# Side-chain swaps in a minibinder for a RimJ/RimL family N-acetyltransferase

The starting design is a 63-residue minibinder that lays two helices and their connecting loop against a RimJ/RimL family protein N-acetyltransferase from Halobacteriales.

Target sequence: MPGATFLEGDRVDLCTIETEDAEFLTEALNDPEVRVPLGIAEPQNETQHEEWIEEEVSSDDGFNLLVVAGDEPIGVINSNWMSERHGHAVMSAWIASDAHGQGYGTDATTTFIDFLIGERRMETVRAEAFAFNEKSNAMLQSIGMERVGTIPNWAFVDGEHHDSHIYAVTADQWRNRD

Starting design: SWYFNFMYNRMKRYVPAFRKAVENGELTDEPIEFFEARIEVSRKKLKRLAKKYKPDADLSFLD

Predicted structure:
């Protein structure tokens, strides 16, 4: 069973990540449809995900939440690169491949940005998407983030380097979005 | 621990490459600001983990 509900979206809940979630993480993050757009090229096992939960999720260094639909874990959303003093956060999210195409990523992302801006007083939120990741690039634009830069040749995939796009939204832009 | 080694090896590869790209004029201001913020936070995380798992680790590449 997923952990405690921390945030409620329209279609998903964002819940605490618990040790028993390591099995789901291992299955999802070894799936090429999930790991390749994240730049993951190493296998990871359950013990390694348990260590990540202990050292990263349970630390004071950021926020890591399980994306849950219909009482089933379907992904993760997080911000692990934050400055509360300066009011900026970098966020990331992934959804398991069998849950794609249902608006879950959009709902999780908008719910989480609402929290970062509204409760954590972030002035800007940033996200990165590899140029070849058309769905993520389109989703970030559709929710009102702007592409503010590009890091050339940042991702190595299938023997070639690919660009990474950086998106951002300010608190004022977020509040005034359509 | 595995997680420390994972974080360490990623940053040891990326930070020098980033700094070389900046030195060569290959990046504009927004990518530079984005990556500098990530380096700052990653430095704090690596120092915390190194105290716990590898006190002798060379973190000078983060400076």
């Amino acid at each position: 069973m997923p952990g405690a509900t921390f945030l409620e979206g329209d279609r998903v809940d964002l819940c605490t990540i618990e040790t028993e979630d390591a099995e789901f993480l291992t299955e999802a993050l070894n799936d090429p449809e999930v790991r390749v757009p994240l730049g993951i090229a190493e296998p990871q096992n359950e013990t390694q995900h348990e260590e990540w939960i202990e050292e990263e999720v349970s630390s004071d260094d950021g926020f890591n939440l399980l994306v849950v639909a219909g009482d089933e874990p379907i992904g993760v959303i997080n911000s692990n690169w934050m400055s509360e003093r300066h009011g900026h956060a970098v966020m990331s999210a992934w959804i398991a491949s069998d849950a794609h195409g249902q608006g879950y990523g959009t709902d999780a992302t908008t719910t989480f940005i609402d929290f970062l801006i509204g409760e954590r007083r972030m002035e800007t939120v940033r996200a990165e998407a590899f140029a070849f990741n058309e769905k993520s690039n389109a989703m970030l634009q559709s929710i009102g983030m702007e592409r503010v830069g590009t890091i050339p040749n940042w991702a190595f995939v299938d023997g070639e380097h690919h660009d990474s796009h950086i998106y951002a939204v300010t608190a004022d832009q977020w509040r005034n979005r359509d | 621990s595995w997680y420390f080694n994972f974080m360490y090896n990623r940053m040891k590869r990326y930070v020098p490459a980033f700094r070389k790209a900046v030195e060569n004029g290959e990046l504009t201001d927004e990518p530079i600001e984005f990556f500098e913020a990530r380096i700052e936070v990653s430095r704090k995380k690596l120092k915390r983990l190194a105290k716990k798992y590898k006190p002798d680790a060379d973190l000078s590449f983060l400076d």

All structures and binding outcomes here are computed predictions, with no experiment behind them.

One end of the binder meets an acidic stretch of the target. There, binder residues S1, W2 and Y3 engage the target helix around E51, while binder K45, R48, L49, K52 and Y53 gather around target E55, E56 and D61. The middle of the binder's second helix crosses the target's strands near W81 and V90, and the far end of the binder reaches target I151 and W154. Each step alters the best design so far, called the incumbent.

## Step 1: L49→H

Binder L49, in the second helix, rests against target E55. For binding to the target, the swap is predicted to be detrimental. The variant cannot be placed reliably, so its contacts are unknown. Leucine may cover the glutamate's methylene groups better than a polar ring can.

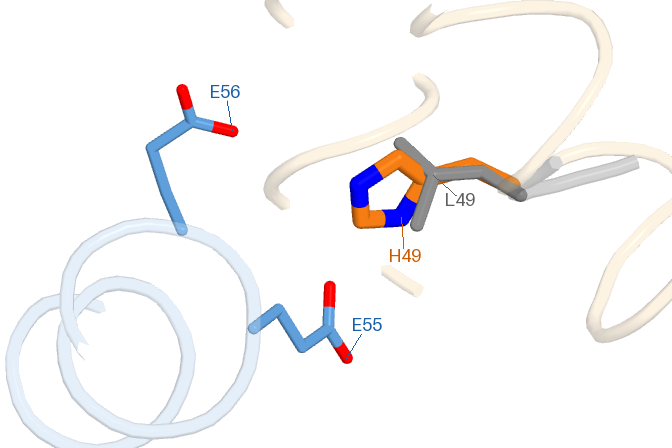
L49→H near target E55 and E56, with the old side chain in gray, the new one in orange and target residues in blue. Each close-up shows one of several predicted models, with close polar atoms joined by dashes; the text counts only contacts that most of the models share.

## Step 2: Y3→H/Y14→K

In the binder's first helix, Y3 lies among target E51, W52, E55 and E56, hydrogen-bonding to E56, while Y14 touches target W154. With both swaps, predicted binding comes out far weaker than for the incumbent. No dependable arrangement emerges. Both positions lose a large aromatic surface, and either could be responsible.

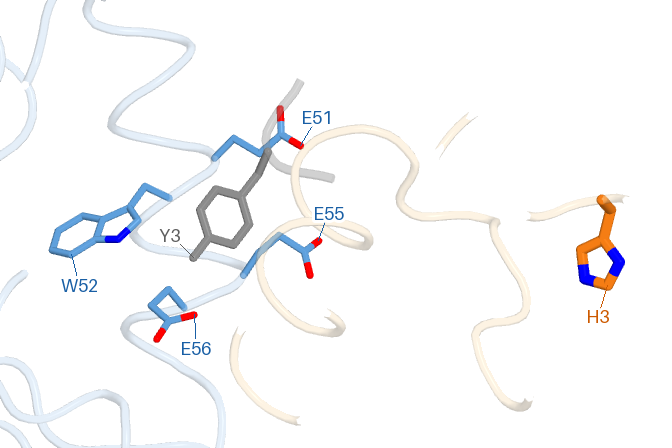
Y3→H, overlaid on the incumbent's pose, with target E51, W52, E55 and E56.

## Step 3: K45→Q

From the second helix, binder K45 forms a salt bridge with target E56, touches D61 and hydrogen-bonds to the backbone of N80. The modelled consequence of the swap is a loss in binding. The variant's position is uncertain, but glutamine can still donate hydrogen bonds, which suggests that the missing charge matters.

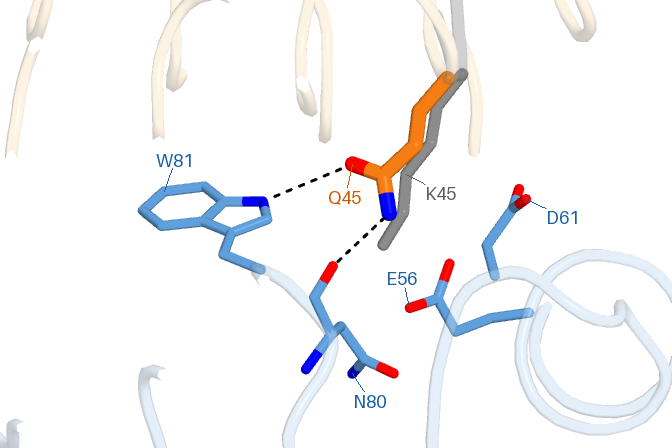
K45→Q beside target E56, D61, N80 and W81.

## Step 4: Y53→R

Binder Y53, late in the second helix, lies against target E55 and hydrogen-bonds to it. Grafting arginine onto the incumbent here is expected to loosen its grip greatly. There is no trustworthy pose to explain why. Offering a positive charge to a nearby glutamate is evidently not enough, and arginine may simply fit this spot poorly.

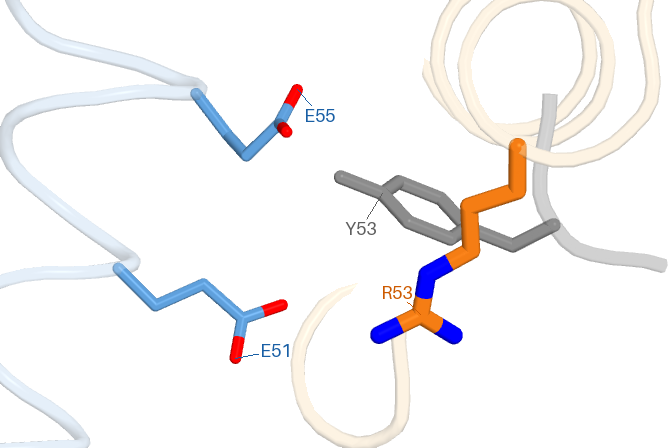
Y53→R, overlaid on the incumbent's pose, with target E51 and E55.

## Step 5: R48→N

Binder R48, also in the second helix, makes salt bridges with target E55 and D61 and a hydrogen bond to the E55 backbone. The complex bearing asparagine is predicted to be about as tight as the incumbent's, and the swap is not kept. N48 makes no lasting contact, while binder E33 gains a salt bridge with target R126. That gain may compensate, or the arginine's bridges may add little.

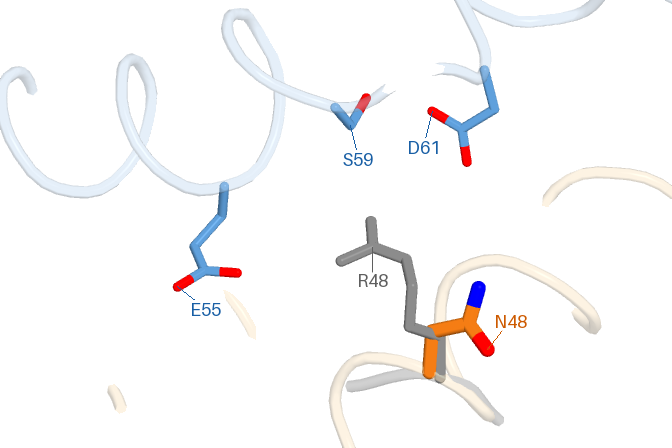
R48→N near target E55, S59 and D61.

## Step 6: F6→Y/K45→N

Binder F6, in the first helix, only grazes target E42, whereas K45 reaches target E56, D61 and N80. The pair is computed to be detrimental to binding. The new contacts are unresolved. Losing the lysine's charge would fit step 3, although the hydroxyl added at position 6 cannot be judged separately.

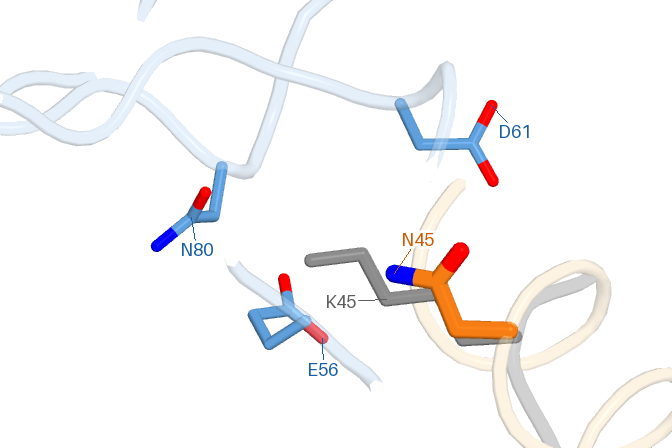
K45→N with target E56, D61 and N80.

## Step 7: Y3→L/Y53→S

Both binder tyrosines lean on the acidic target helix, Y3 hydrogen-bonding to E56 and Y53 to E55. With these swaps, modelled binding comes out weaker than for the incumbent, and the placement is doubtful. Leucine lacks a hydroxyl and serine lacks reach, so either may contribute. The loss is milder than with Y53→R alone, hinting that arginine costs more than just the missing ring.

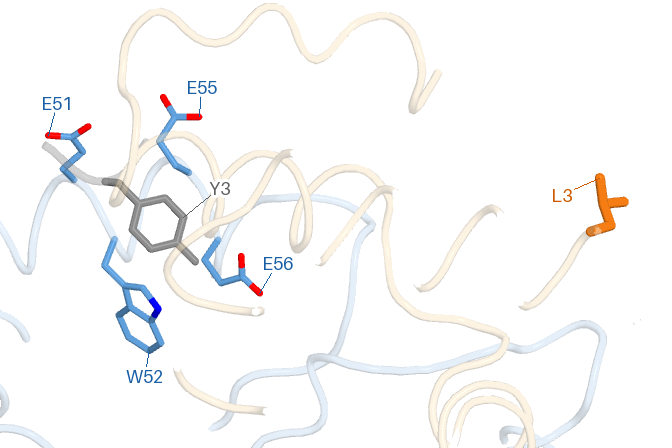
Y3→L, overlaid on the incumbent's pose, with target E51, W52, E55 and E56.

## Step 8: Y3→K

Here binder Y3, nestled against target W52 and the surrounding glutamates, changes alone. The predicted result is a large loss in binding, with no well-defined complex. Although lysine complements the local charge, the site probably favors a broad ring tipped with a hydroxyl. That reading also fits the histidine and leucine variants.

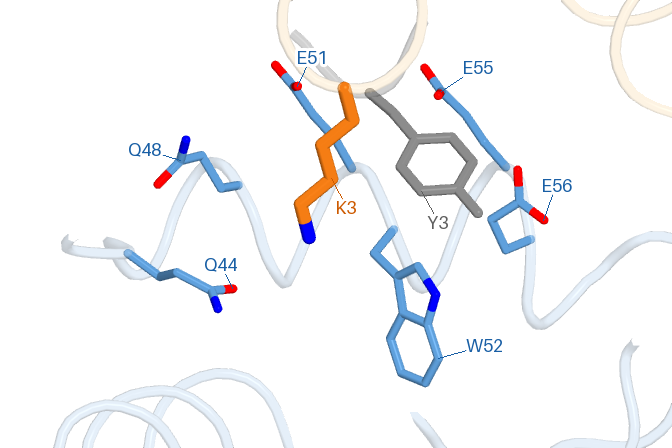
Y3→K among target Q44, Q48, E51, W52, E55 and E56.

## Step 9: A37→F

Binder A37, in the second helix, makes only glancing contact with target H88. Placing phenylalanine here is predicted to improve the incumbent's grip greatly. The ring settles against target W81, M82, S83, H88 and V90, probably burying strand surface that a methyl group cannot reach. This variant replaces the starting design as the incumbent.

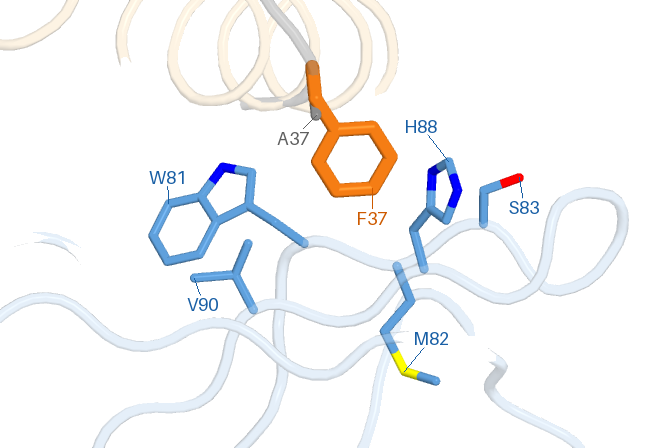
A37→F with target W81, M82, S83, H88 and V90.

## Step 10: W2→K/S42→L

Binder W2 opens the first helix, lying against target Q44 and Q48 with a backbone hydrogen bond to E51. Binder S42, in the second helix, hydrogen-bonds to target W81. The complex bearing both swaps is expected to be far looser than the incumbent's. Its geometry is uncertain, and the cause could be the lost indole surface, the lost serine hydrogen bond or both.

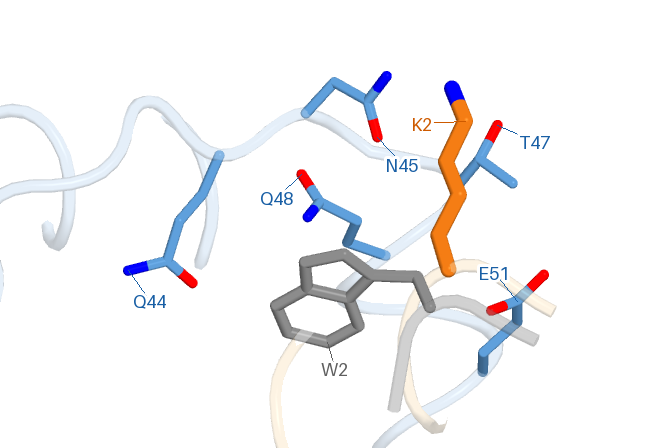
W2→K near target Q44, N45, T47, Q48 and E51.

## Step 11: F37→S/S42→M

Binder F37 covers the target patch around W81 and H88, and binder S42 hydrogen-bonds to that same tryptophan. For predicted binding, this pair is strongly detrimental. S37 makes just a hydrogen bond to target H88, while M42 touches target W81 without the serine's bond. Given step 9, the lost ring is a likely cause, though methionine may share the blame.

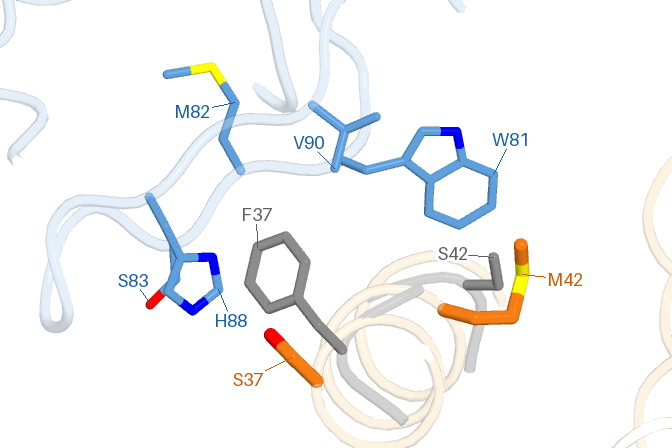
F37→S/S42→M with target W81, M82, S83, H88 and V90.

## Step 12: Y14→R/F34→Y

Binder Y14 touches target W154, and F34, in the second helix, sits over target V90, R126, E128 and I166. With both swaps, computed binding comes out stronger than for the incumbent, and both are carried forward.

R14 still lies against target W154. Y34 keeps the phenylalanine's contacts, reaches target I151 and hydrogen-bonds to target E128. Elsewhere, binder K45 gains packing contact with target N80. Adding a hydroxyl while preserving the ring is a plausible benefit, but neither swap is tested alone.

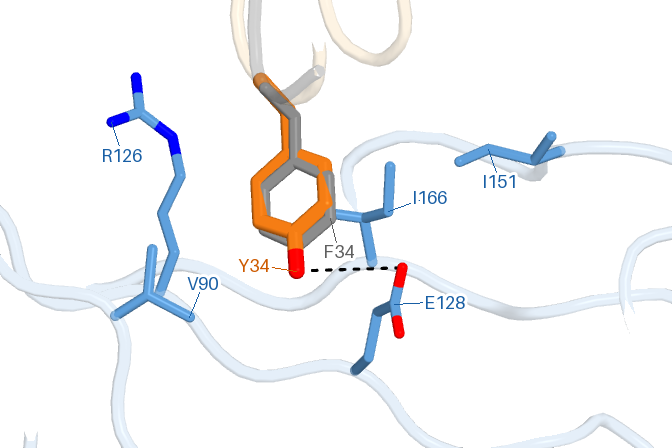
F34→Y with target V90, R126, E128, I151 and I166.

## Step 13: W2→R/K45→N

Binder W2 rests on target Q44 and Q48, while K45 now forms salt bridges with both target E56 and D61. The modelled effect of changing them is a large loss in binding. No reliable pose is found. The pair removes an aromatic surface and the charge at position 45, and both removals may matter.

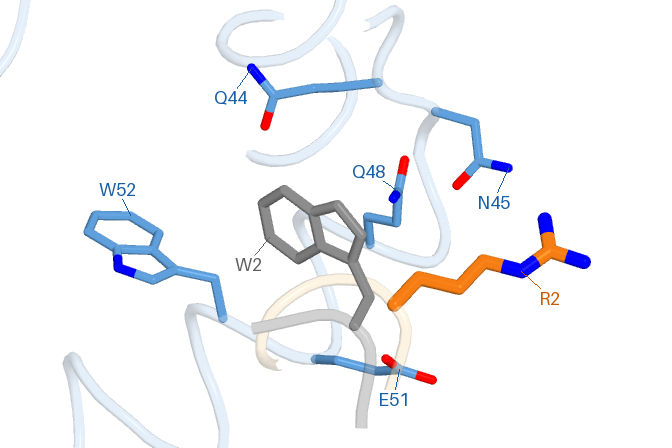
W2→R near target Q44, N45, Q48, E51 and W52.

## Step 14: L27→K

Binder L27, in the loop between the helices, touches target I151 and P152. Introducing lysine is predicted to loosen the incumbent's grip greatly. The new contacts cannot be read with confidence. Both of the leucine's partners are nonpolar, so they probably offer nothing to repay stripping water from a charged group.

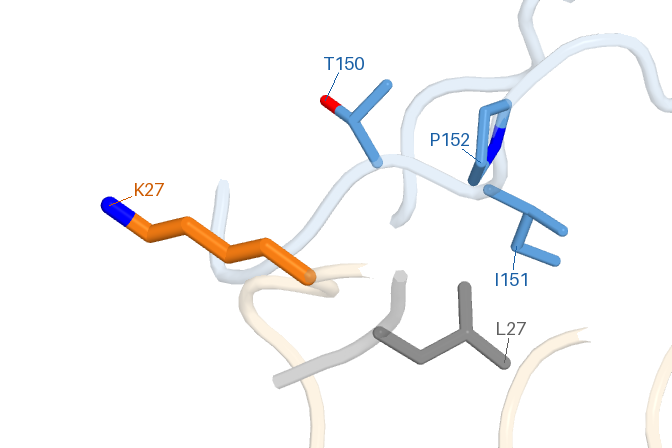
L27→K beside target T150, I151 and P152.

## Step 15: K45→E

This swap reverses the charge of binder K45, which pairs with target E56 and D61 and bonds to the N80 backbone. The resulting complex is expected to be far looser than the incumbent's. Although it has no settled pose, repulsion between carboxylates is a likely reason. That would fit the milder loss with neutral glutamine in the starting design.

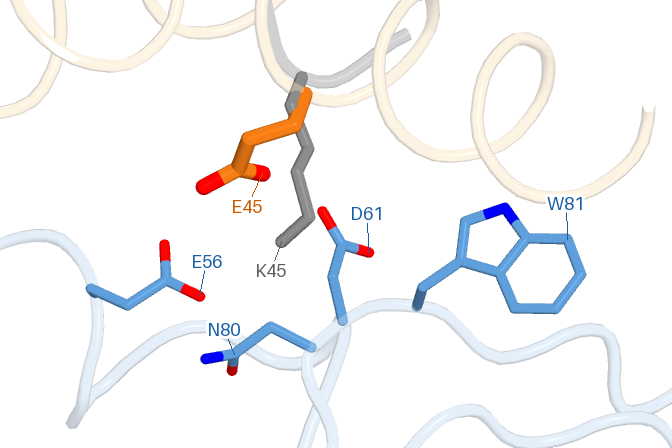
K45→E with target E56, D61, N80 and W81.

## Step 16: A21→L

Binder A21, in the first helix, has no persistent contact with the target. For binding, leucine is predicted to be beneficial, and the variant becomes the incumbent. L21 reaches target P152 and W154, while binder P31 loses touch with target I166. The added nonpolar contact with the proline and indole rings apparently outweighs that loss.

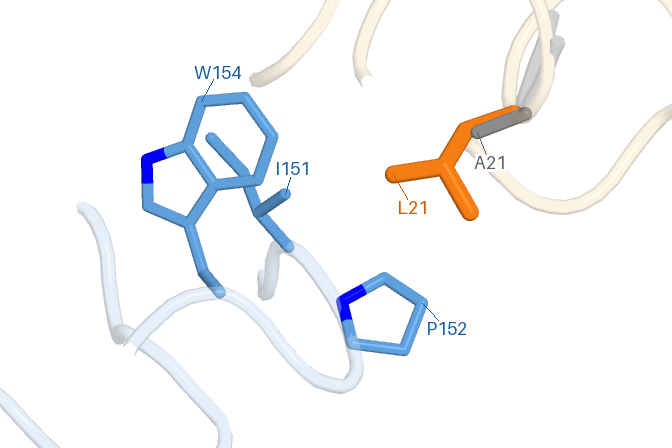
A21→L near target I151, P152 and W154.

## Step 17: F37→N/K45→R

Binder F37 lies on the target strands around W81 and H88, and binder K45 bridges target E56 and D61. With these swaps, predicted binding comes out far weaker than for the incumbent, and the binder cannot be positioned with confidence. Loss of the ring would fit steps 9 and 11. Whether arginine alone could stand in for lysine remains open.

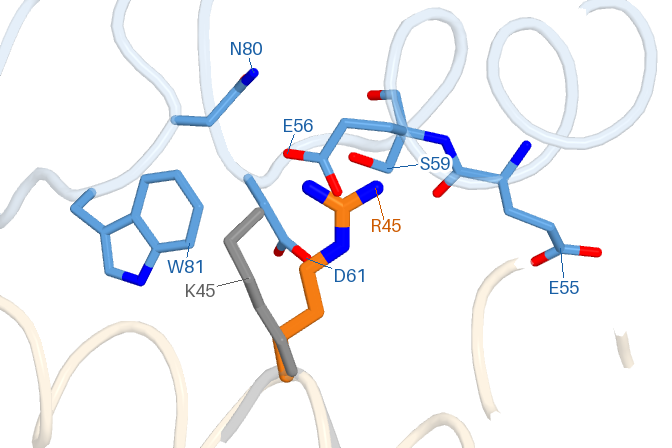
K45→R, overlaid on the incumbent's pose, with target E55, E56, S59, D61, N80 and W81.

## The resulting design: Y14→R/A21→L/F34→Y/A37→F

The best design overall is the incumbent from step 16, which is predicted to bind far better than the start and has a confidently modelled interface.

Final design: SWYFNFMYNRMKRRVPAFRKLVENGELTDEPIEYFEFRIEVSRKKLKRLAKKYKPDADLSFLD

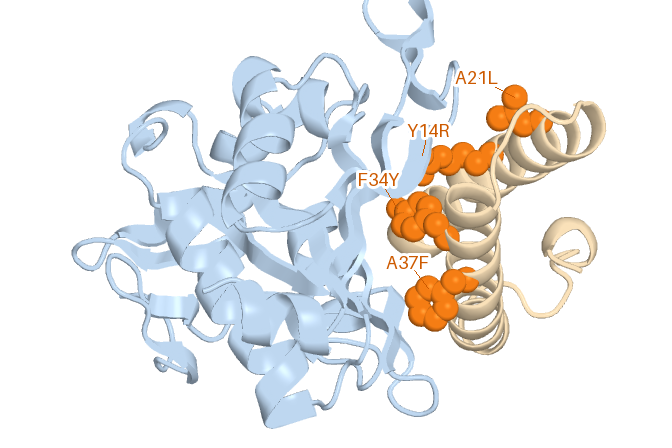
The whole final complex, with the target in pale blue, the binder in pale orange and the side chains of Y14→R/A21→L/F34→Y/A37→F as orange spheres.

## What this target wants from a binder

Over the target's strands, the predictions favor aromatic and nonpolar side chains large enough to reach the surface. The clearest cases are binder F37 against target W81, H88 and V90, and binder L21 and L27 around target I151, P152 and W154. Binder R14 and Y34 are favored as a pair. In the final model both engage target E128, through a salt bridge and a hydrogen bond respectively.

At the acidic end, the predictions favor keeping the binder's tyrosines at 3 and 53, leucine at 49 and lysine at 45, whereas R48 appears replaceable. Binder W2 and S42 seem worth retaining, though they change only in paired swaps.

The changes to avoid are small polar residues at binder position 37, lysine at the nonpolar contact made by 27, and a neutral amide or an acid at 45. Nor do the predictions reward trading the tyrosines at 3 and 53 for positive charges: even on this acidic surface, they favor side chains that combine close packing with a well-placed hydrogen bond.